# Mutations in an antibody Fv modelled against a Corallococcus nuclear transport factor 2 family protein

The target was a nuclear transport factor 2 family protein from Corallococcus.

Target sequence (residues cited without a prefix): MNDIRLTVEAFLQWWSSPKDFPAFSTRFAPGFSYRQEPDGMSDEDAVWFHEEKVPWTGLKVVEQEIAGNTASLVLEGDDPVTLLRMRASLKLMIQGAQVVSVSERIKILD

Starting Fv (heavy chain H: and light chain L:, each numbered sequentially): VH: QVQLVQSGAELKKPGASVKLSCKASGYRPSSYNKSWVKQATGQGLEWIGEISPSSGRAYYNEKFKGRATLTADKSTSTAYMELRSLRSEDSAVYFCARREYFFFSGIWGTGTTVTVSS VL: DIQMTQSPSSLSASVGDRVTITCKASDHSHYITAWYQQKPGQAPRLLISGKKVLQTGVPSRFSGSGTGKDYTLTISSLQPEDFATYYCQQYYESLITFGGGTKVEIK

Computed backbone of the complex, before any changes:
């Protein structure tokens, strides 16, 4: 099944709890793009950063919009390292059951 | 154990160049940007710039742009800072530090002392 | 580059005093801020992330605030272990600037 909604749901599970969903890392397409700000790591290194960092707690999906092959997500959670509440704005491009690109921007919520 | 190990002290003459190293261990170095910070004796912290080992992209404080070059070698987990056209005011301790999101949350090298004297 | 002014550059204070340190950005109010403490021979220690969030293990006598371009660090009742140099940090679009520092000394 190539339902983009199923892939977005699986991505969200991995993003929120990567150690519980390690198989999702194989769902990134060959030659995928992943850009994360502010840290500047990209592609496979961004995936590994996400898998190695301490996950946010109290995660809430504030916005989710799917249009064609793209998904826009806004997530909010508490970062246990900085003790700040954070917002992640994500844009995904998905083809078939694979993630082709991720744009991730992190903000602080005051 | 996460740590940043910096190269040893350097004694240089004015006009020379220096290349400092910062080797990471205990974590995946390409997943984090590394900043370089200058602190002259009895002076404040001055951010020089930072490099993404992942992309090779570097950002510089305008004050050091043109004299500093930041590089990273993924295969050795080592970041480098080269500072050219050294002057006496470049005498300082130079730190590397791992940035997480917007902050330096605790992983710093022990510093490398550079002395520039005639 | 980011322009900022930290003041005072030094101060003398007694144990029990209230100490206020300020950091002002020159151009806009969208900087992400932090405060660090540095003791001689040590790396800086993150005290406050963002405007006001105390880091784990930082005593509650430390507090931070910010409005517009102005950010403050306050120590409500100075203790002997608080004699150190304090730095504000600003982050904006991959650029980082430290304030000039404030050395807090025993009177």
């Amino acid at each position: 099944m190539n339902d983009i909604r199923l892939t977005v749901e699986a991505f969200l599970q991995w993003w929120s709890s990567p150690k519980d969903f390690p198989a999702f890392s194989t769902r990134f397409a060959p030659g995928f793009s992943y850009r994360q700000e502010p840290d500047g790591m990209s592609d496979e290194d961004a995936v590994w950063f996400h898998e190695e960092k301490v996950p946010w707690t109290g995660l809430k999906v504030v916005e989710q919009e799917i249009a064609g092959n793209t998904a826009s997500l806004v997530l909010e959670g508490d970062d246990p390292v900085t003790l700040l509440r954070m917002r992640a704005s994500l844009k995904l491009m998905i083809q078939g059951a694979q993630v082709v690109s991720v744009s991730e921007r992190i903000k602080i919520l005051d | 154990q996460v740590q940043l190990v910096q190269s040893g002290a350097e004694l240089k003459k004015p006009g020379a160049s220096v290349k400092l190293s910062c080797k990471a261990s205990g974590y995946r170095p390409s997943s984090y940007n590394k900043s370089w910070v200058k602190q002259a004796t009895g002076q404040g912290l001055e951010w020089i710039g930072e490099i993404s080992p992942s992309s090779g992209r570097a950002y510089y404080n305008e004050k050091f742009k043109g004299r500093a070059t930041l590089t990273a070698d993924k295969s050795t987990s080592t970041a480098y800072m080269e500072l050219r056209s050294l002057r006496s005011e470049d005498s300082a301790v130079y730190f590397c530090a791992r940035r997480e999101y917007f902050f330096f949350s605790g992983i710093w090298g022990t510093g490398t002392t550079v002395t520039v004297s005639s | 580059d980011i322009q900022m002014t930290q003041s005072p550059s030094s101060l003398s204070a007694s144990v029990g005093d209230r100490v206020t340190i300020t950091c002002k950005a020159s151009d806009h109010s969208h900087y992400i801020t932090a405060w660090y403490q540095q003791k001689p021979g040590q790396a800086p220690r993150l005290l406050i992330s963002g405007k006001k969030v105390l880091q784990t293990g930082v005593p509650s006598r430390f507090s931070g605030s910010g409005t517009g371009k102005d950010y403050t660090l306050t120590i409500s009742s100075l203790q002997p272990e608080d004699f150190a140099t304090y730095y504000c940090q600003q982050y904006y679009e991959s650029l980082i600037t430290f304030g000039g520092g404030t050395k807090v000394e025993i009177k």

All structures and binding effects described here were computed, and none is an experimental observation.

## CDR-L2 and the heavy-chain loops

In the first round, L:K51N in CDR-L2 was predicted to impair binding. The lysine had only grazed D110, whereas the asparagine found no stable partner, and the framework residue L:S49 lost its packing on L84. Even a loosely placed positive charge may have been useful near the target's acidic C-terminus. The starting design remained the parent sequence.

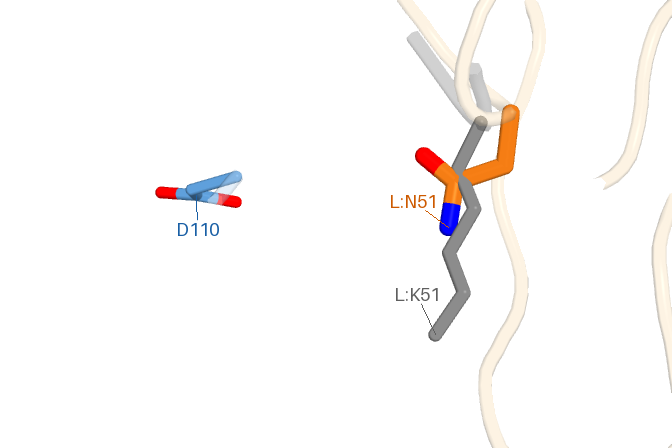
L:K51N near D110, with the old side chain in gray, the new one in orange and target residues in blue. In every panel, a dashed line is a polar contact in that particular model; the text counts only contacts that most of the models share.

H:R28N in CDR-H1 was predicted to be highly damaging and was discarded. The arginine had formed a salt bridge with D45 and lain against W48, both on a target helix. The variant could not be docked with confidence, so its contacts are unknown, but a short, neutral amide would be expected to lack both the charge and the reach for this role.

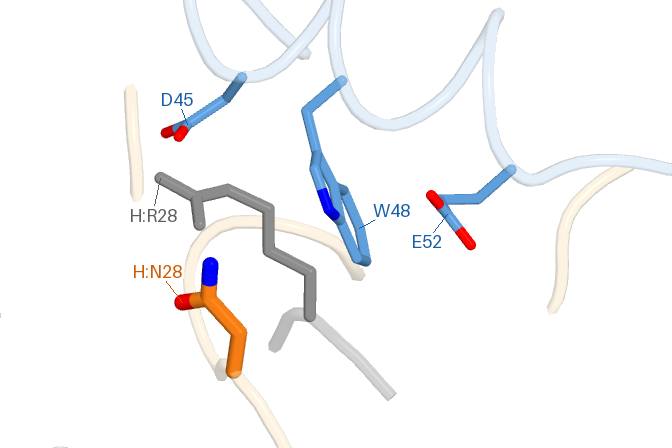
H:R28N with target residues D45, W48 and E52.

H:F103Y in CDR-H3 was predicted to improve binding. The phenylalanine had packed on T82, L84 and I108. The tyrosine kept T82 and L84, exchanged I108 for M86 and D79, and hydrogen-bonded to D79, suggesting that its hydroxyl suited an acid at the edge of a nonpolar patch. The pose also shifted: H:Y32 reached W48, and H:S55 and H:Y59 bonded to the backbone of G40 and P38, respectively, while H:R99 and H:Y101 gave up polar contacts with P38–D39. This variant became the parent sequence.

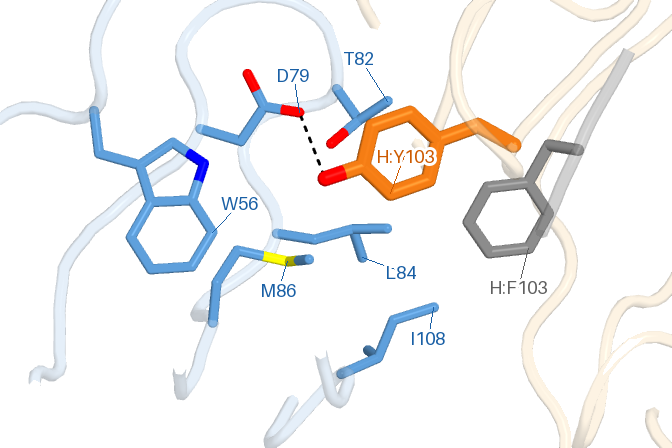
H:F103Y among W56, D79, T82, L84, M86 and I108.

Removing a hydroxyl from the same loop, with H:Y101F, gave a much poorer predicted binder. The tyrosine had rested on F49 and I106; the phenylalanine kept F49 but met K53 and V81 in place of I106, and L:Y31 lost a hydrogen bond to the I108 backbone. The hydroxyl, which had bonded to W56 in the starting design, may have helped orient the ring, although it had no steady target partner in the parent sequence. Tyrosine was retained.

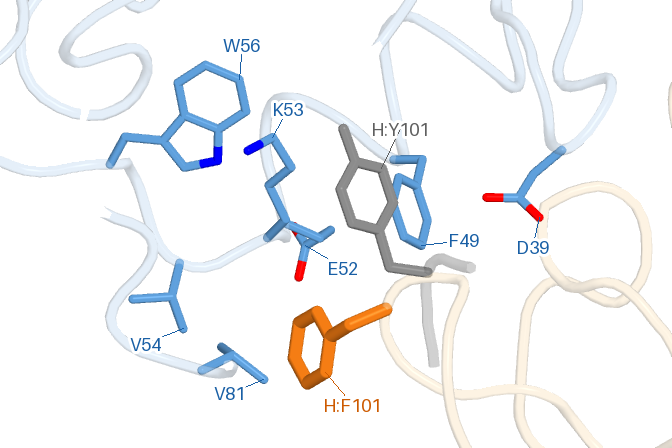
H:Y101F with surrounding target residues, including F49, K53, W56 and V81.

H:Y32R in CDR-H1 was predicted to be neutral and was not adopted. Whereas the tyrosine had packed on W48 and F49, the arginine lay against M41 and F49 and formed a salt bridge with E52. H:R28 switched from D45 to E52, H:S30 lost its bond to D45, and H:S31 moved from that residue's backbone to its side chain. The loop appeared to have traded one set of interactions for another of similar worth.

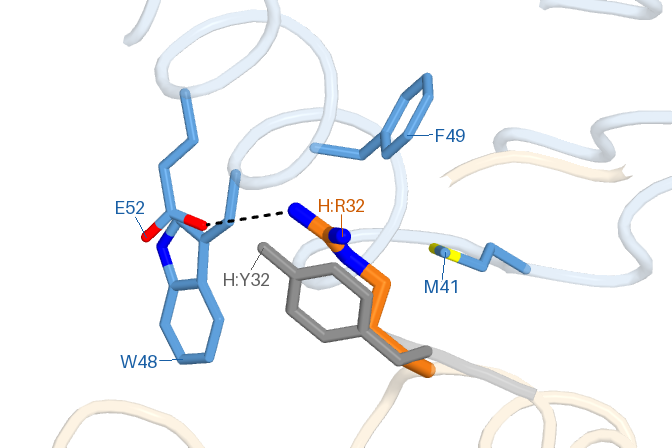
H:Y32R beside M41, W48, F49 and E52.

## The light chain opposite L84 and I108

L:G50E in CDR-L2 was predicted to diminish binding sharply. The glycine had made only fleeting contact with T82, and the glutamate pressed against L84. Although H:R99 paired with D39 and L:I32 reached I108, H:Y101 left F49 and H:F102 lost its packing and backbone hydrogen bond with D39. A bulky, charged group against a leucine probably disturbed the seating of CDR-H3, and the glycine was kept.

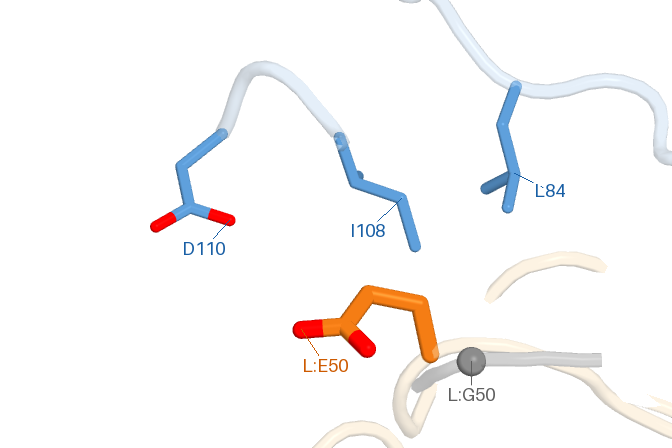
L:G50E near L84, I108 and D110, with the old binder superimposed on the new pose.

Binding was predicted to be severely impaired by L:T33I in CDR-L1, which was also set aside. The threonine had lain just within reach of L84 and I108. Those hydrophobic neighbours might seem to invite isoleucine, yet the variant yielded no reliable pose. The larger side chain may have crowded the binder's own loops, but there were no contacts with which to check this.

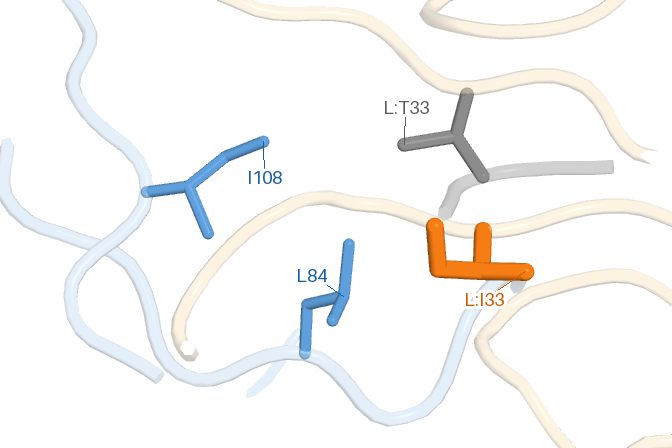
L:T33I near L84 and I108, with the variant superimposed on the pose of the earlier design.

## CDR-H2 and CDR-H3

H:A58T in CDR-H2 was predicted to be advantageous and entered the parent sequence. Neither alanine nor threonine made steady contact with the target. Elsewhere, the adjacent H:Y59 gained packing on D39, L:S94 hydrogen-bonded to D39 and L:K51 reached L84, while H:F102 lost its contacts with P38 and the D39 backbone. Any benefit was presumably indirect, perhaps because a β-branched residue steadied the strand carrying H:Y59.

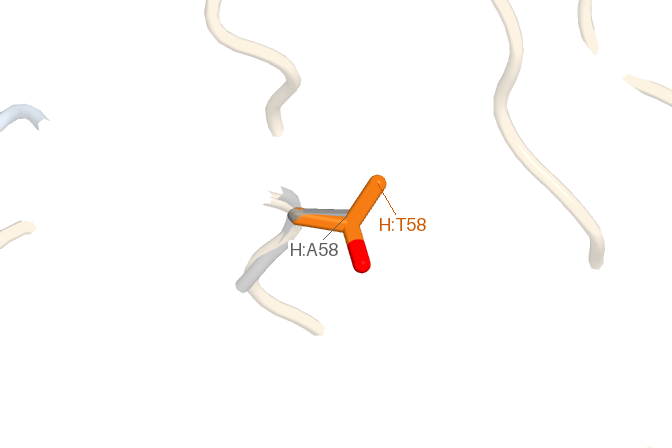
H:A58T, with no target residue close enough to be drawn.

The next round, H:F102Y in CDR-H3, produced a poorer predicted binder, and the parent sequence was unchanged. The phenylalanine had packed on D39, M86 and I106, but the tyrosine touched only T82, and L:K51 came away from L84. The nonpolar surface of M86 and I106 apparently had no good place for a hydroxyl, in contrast to the site beside D79 occupied by H:Y103.

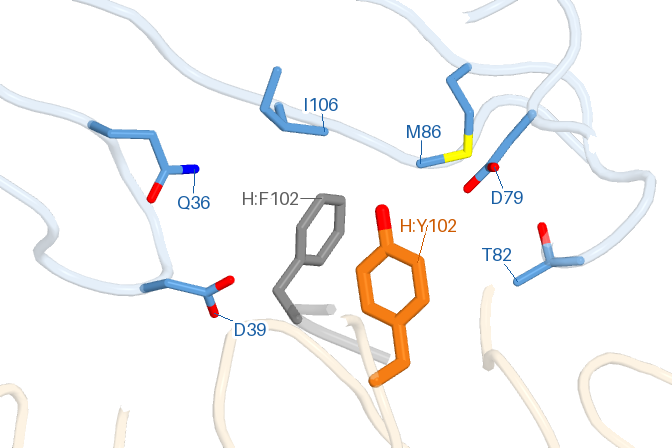
H:F102Y with Q36, D39, D79, T82, M86 and I106.

H:R99K, at the base of CDR-H3, was predicted to boost binding and was carried forward. The arginine had by now recovered its salt bridge with D39, whereas the lysine made no persistent target contact. H:F102 regained P38, but H:Y59 lost its packing on D39 and L:S94 its hydrogen bonds to P38 and D39. These losses do not explain the outcome; one possibility is that the slimmer side chain let H:F102 settle better while preserving the positive charge.

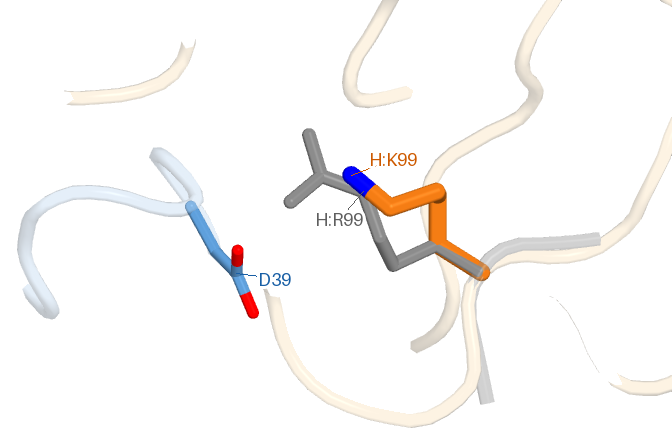
H:R99K and target residue D39.

H:Y103L was predicted to be deleterious. Leucine preserved the tyrosine's packing on T82 and added L84, but could not hydrogen-bond to D79. H:Y32, H:S52 and H:F104 lost packing on W48, G40 and V81, respectively, despite new links from H:S31 to F49, H:K99 to D39 and H:Y101 to W56. Together with the earlier comparison against phenylalanine, this suggested that hydrophobic packing alone did not make full use of the position, and tyrosine stayed.

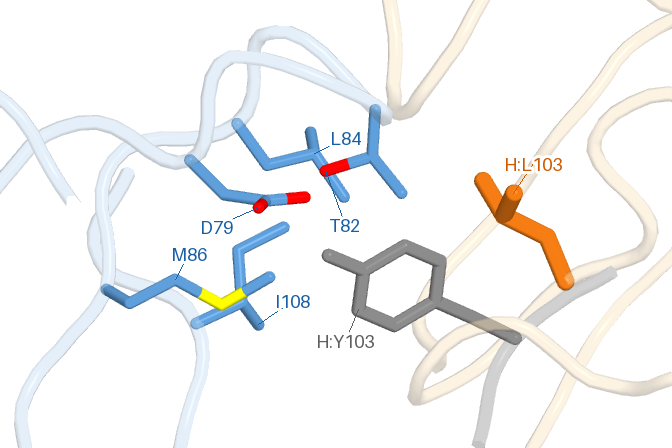
H:Y103L among D79, T82, L84, M86 and I108.

## The D45 helix and the V81–L83 segment

A strongly damaging effect was predicted for H:S31I in CDR-H1. The serine had hydrogen-bonded to the D45 backbone and touched W48. Isoleucine packed on M41, D45 and W48 but lost that bond; H:Y101 also left F49 and H:Y103 released D79, although L:I32 gained L84 and I108. Extra bulk against the helix seemed to have displaced useful contacts further away, and the mutation was rejected.

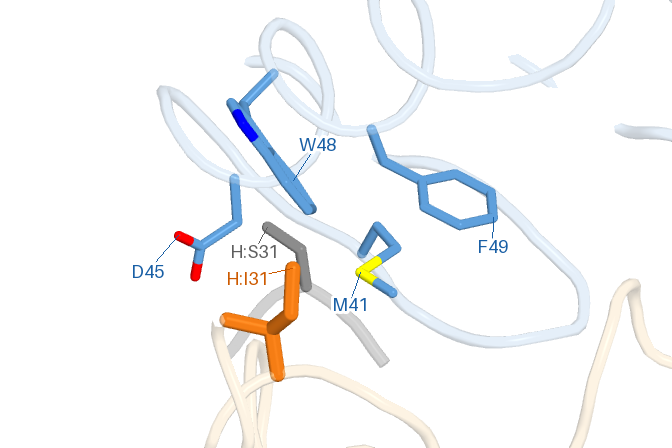
H:S31I against M41, D45, W48 and F49.

L:V53P in CDR-L2 was predicted to be tolerated, with essentially no change in binding. The valine had lain along V81, T82 and L83, while the proline held no steady contact. This peripheral packing therefore appeared to contribute little, or to be offset by the rigidity of proline. The parent sequence kept valine.

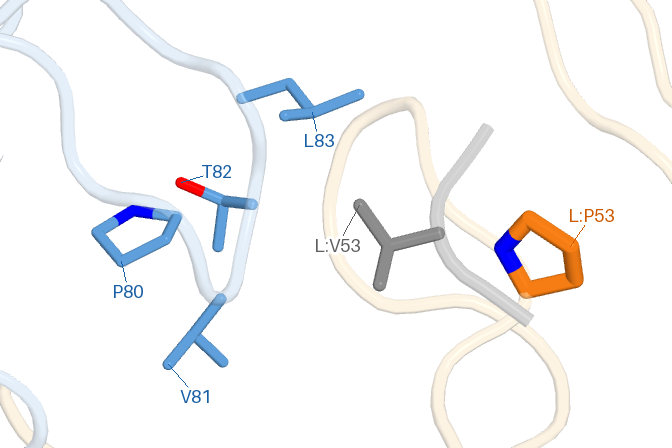
L:V53P beside P80, V81, T82 and L83.

The nearby framework mutation L:S49Q was predicted to diminish binding and was not taken up. Glutamine bonded to the V81 backbone just as serine had, and L:Y31 gained hydrogen bonds to the backbone of L109 and D110. The contacts thus gave no reason for the decline, though a longer, more flexible side chain may have paid more to make the same bond.

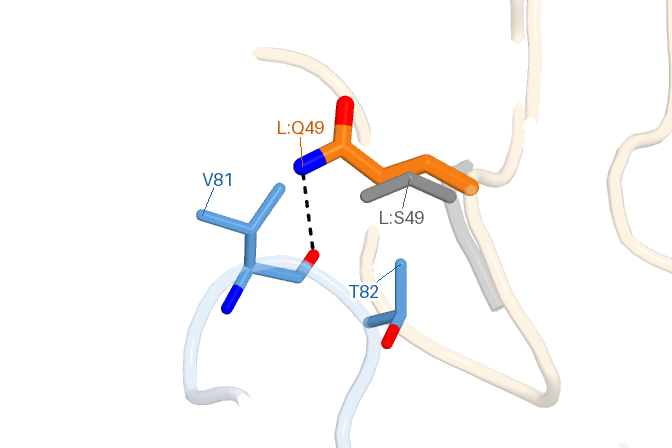
L:S49Q with V81 and T82.

Despite conserving the charge in CDR-H1, H:R28K gave a poorer predicted binder, so arginine remained. Lysine reproduced the salt bridge with D45 and the packing on W48, losing only the arginine's packing against D45. Considered alongside the larger penalty for asparagine, this suggested that a long cation supplied part of what was needed, and that the flat guanidinium group fitted the acid and the indole ring best.

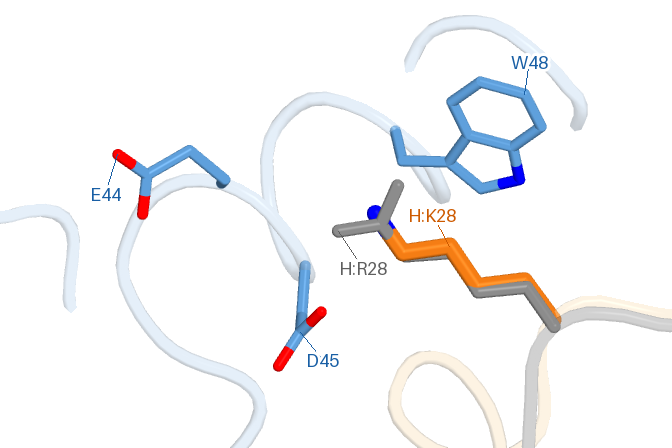
H:R28K with E44, D45 and W48.

## Around the P38–G40 loop

L:S94I in CDR-L3 was predicted to be neutral and was left out of the parent sequence. The serine had only brushed P38, and the isoleucine packed against D39. A hydrocarbon side chain beside an acidic loop residue offers little chemical complementarity, which may be why the added contact brought no clear gain.

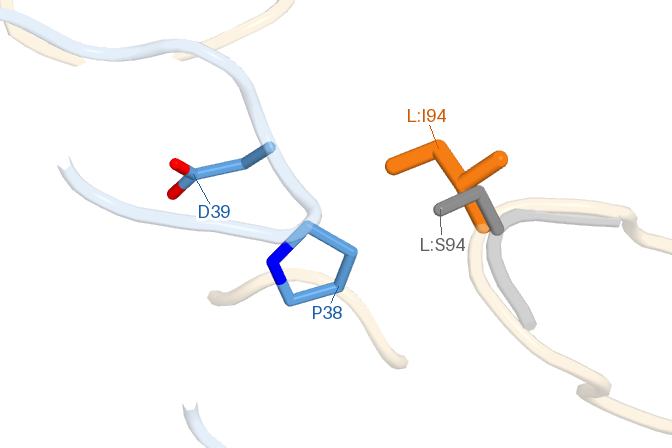
L:S94I next to P38 and D39.

H:S52T in CDR-H2 was predicted to impair binding. The serine had packed on G40 and hydrogen-bonded to its backbone; threonine kept the packing but bonded to the D39 backbone instead. The nearby H:S54 lost its packing on M41 and its hydrogen bonds to the S42 and D45 side chains. A single added methyl group was apparently enough to upset this close-fitting polar network, and serine was retained.

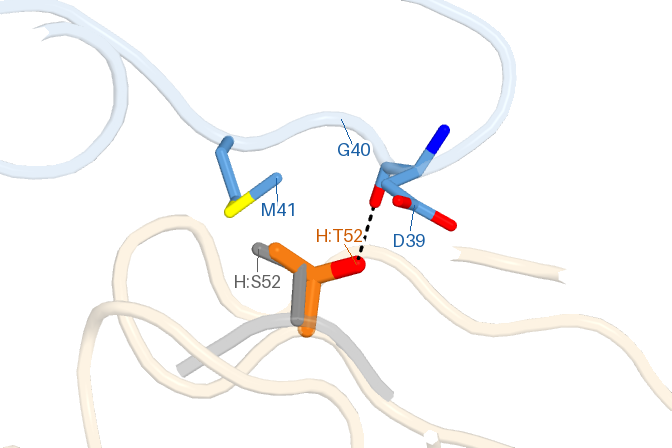
H:S52T against D39, G40 and M41.

H:F102K in CDR-H3 was predicted to be highly deleterious and was discarded. The phenylalanine had contacted P38, M86, I106 and I108. Lysine abandoned this hydrophobic cluster, hydrogen-bonding to Q36 and lying against D39 and F49. H:N33 lost its packing on D39 and H:Y103 its bond to D79, while L:S94 gained a bond to the P38 backbone. As with tyrosine, but at greater cost, a polar tip seemed incompatible with the site that phenylalanine filled.

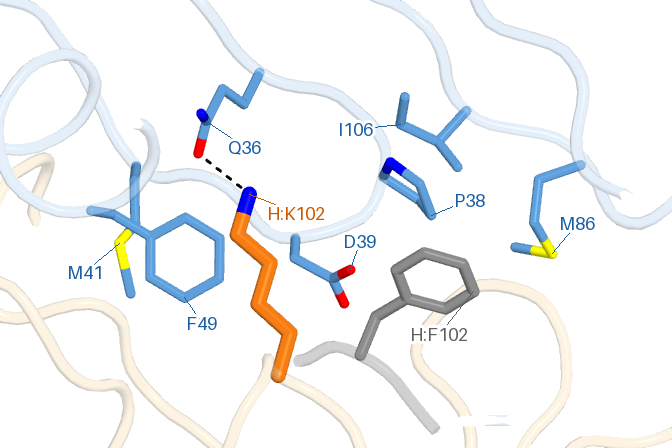
H:F102K with nearby target residues, including Q36, P38, D39, F49, M86 and I106.

## The resulting interface

The best design overall was H:A58T+H:R99K+H:F103Y, a far better predicted binder than the starting Fv, with a confidently modelled interface. Of its mutations, only H:F103Y made steady contact with the target.

Final sequence: VH: QVQLVQSGAELKKPGASVKLSCKASGYRPSSYNKSWVKQATGQGLEWIGEISPSSGRTYYNEKFKGRATLTADKSTSTAYMELRSLRSEDSAVYFCARKEYFYFSGIWGTGTTVTVSS VL: DIQMTQSPSSLSASVGDRVTITCKASDHSHYITAWYQQKPGQAPRLLISGKKVLQTGVPSRFSGSGTGKDYTLTISSLQPEDFATYYCQQYYESLITFGGGTKVEIK

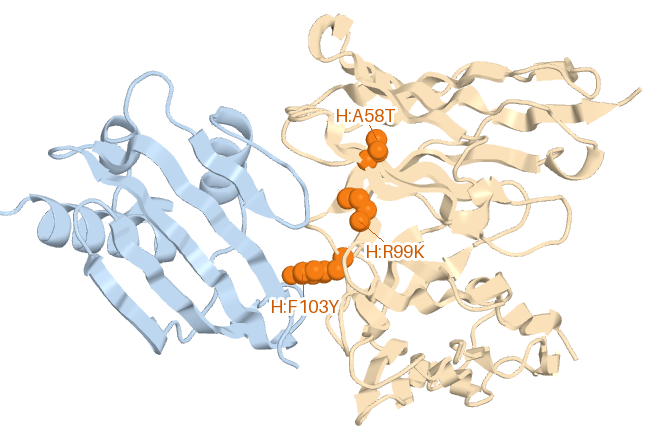
The whole final complex, with the target in pale blue, the binder in pale orange and the side chains that differ from the start as orange spheres.

The predictions favored an aromatic CDR-H3 with each ring matched to its surroundings: tyrosine at H:101 against F49 and K53, phenylalanine at H:102 on the hydrophobic cluster of P38, M86, I106 and I108, and tyrosine at H:103, where it could pack on T82 and bond to D79. Exchanging phenylalanine and tyrosine away from this pattern was unfavorable at each position, as were lysine at H:102 and leucine at H:103.

Along the helix and the preceding loop, the predictions favored arginine at H:28 against D45 and W48, and small hydroxyl-bearing serines at H:31 and H:52 that could reach the target backbone. H:S30, H:S54 and H:K74 also engaged D45, but were not varied. Behind these contacts, threonine at H:58 and lysine at H:99 were preferred, probably for indirect reasons.

On the light chain, the predictions favored keeping lysine at L:51 and avoiding larger residues at L:T33, L:S49 and L:G50. H:32, L:53 and L:94 each accepted the one substitution tried, without gain. Overall, the models argued against adding bulk at close-fitting positions or polarity within the hydrophobic cluster, and a new contact was no guarantee of better predicted binding.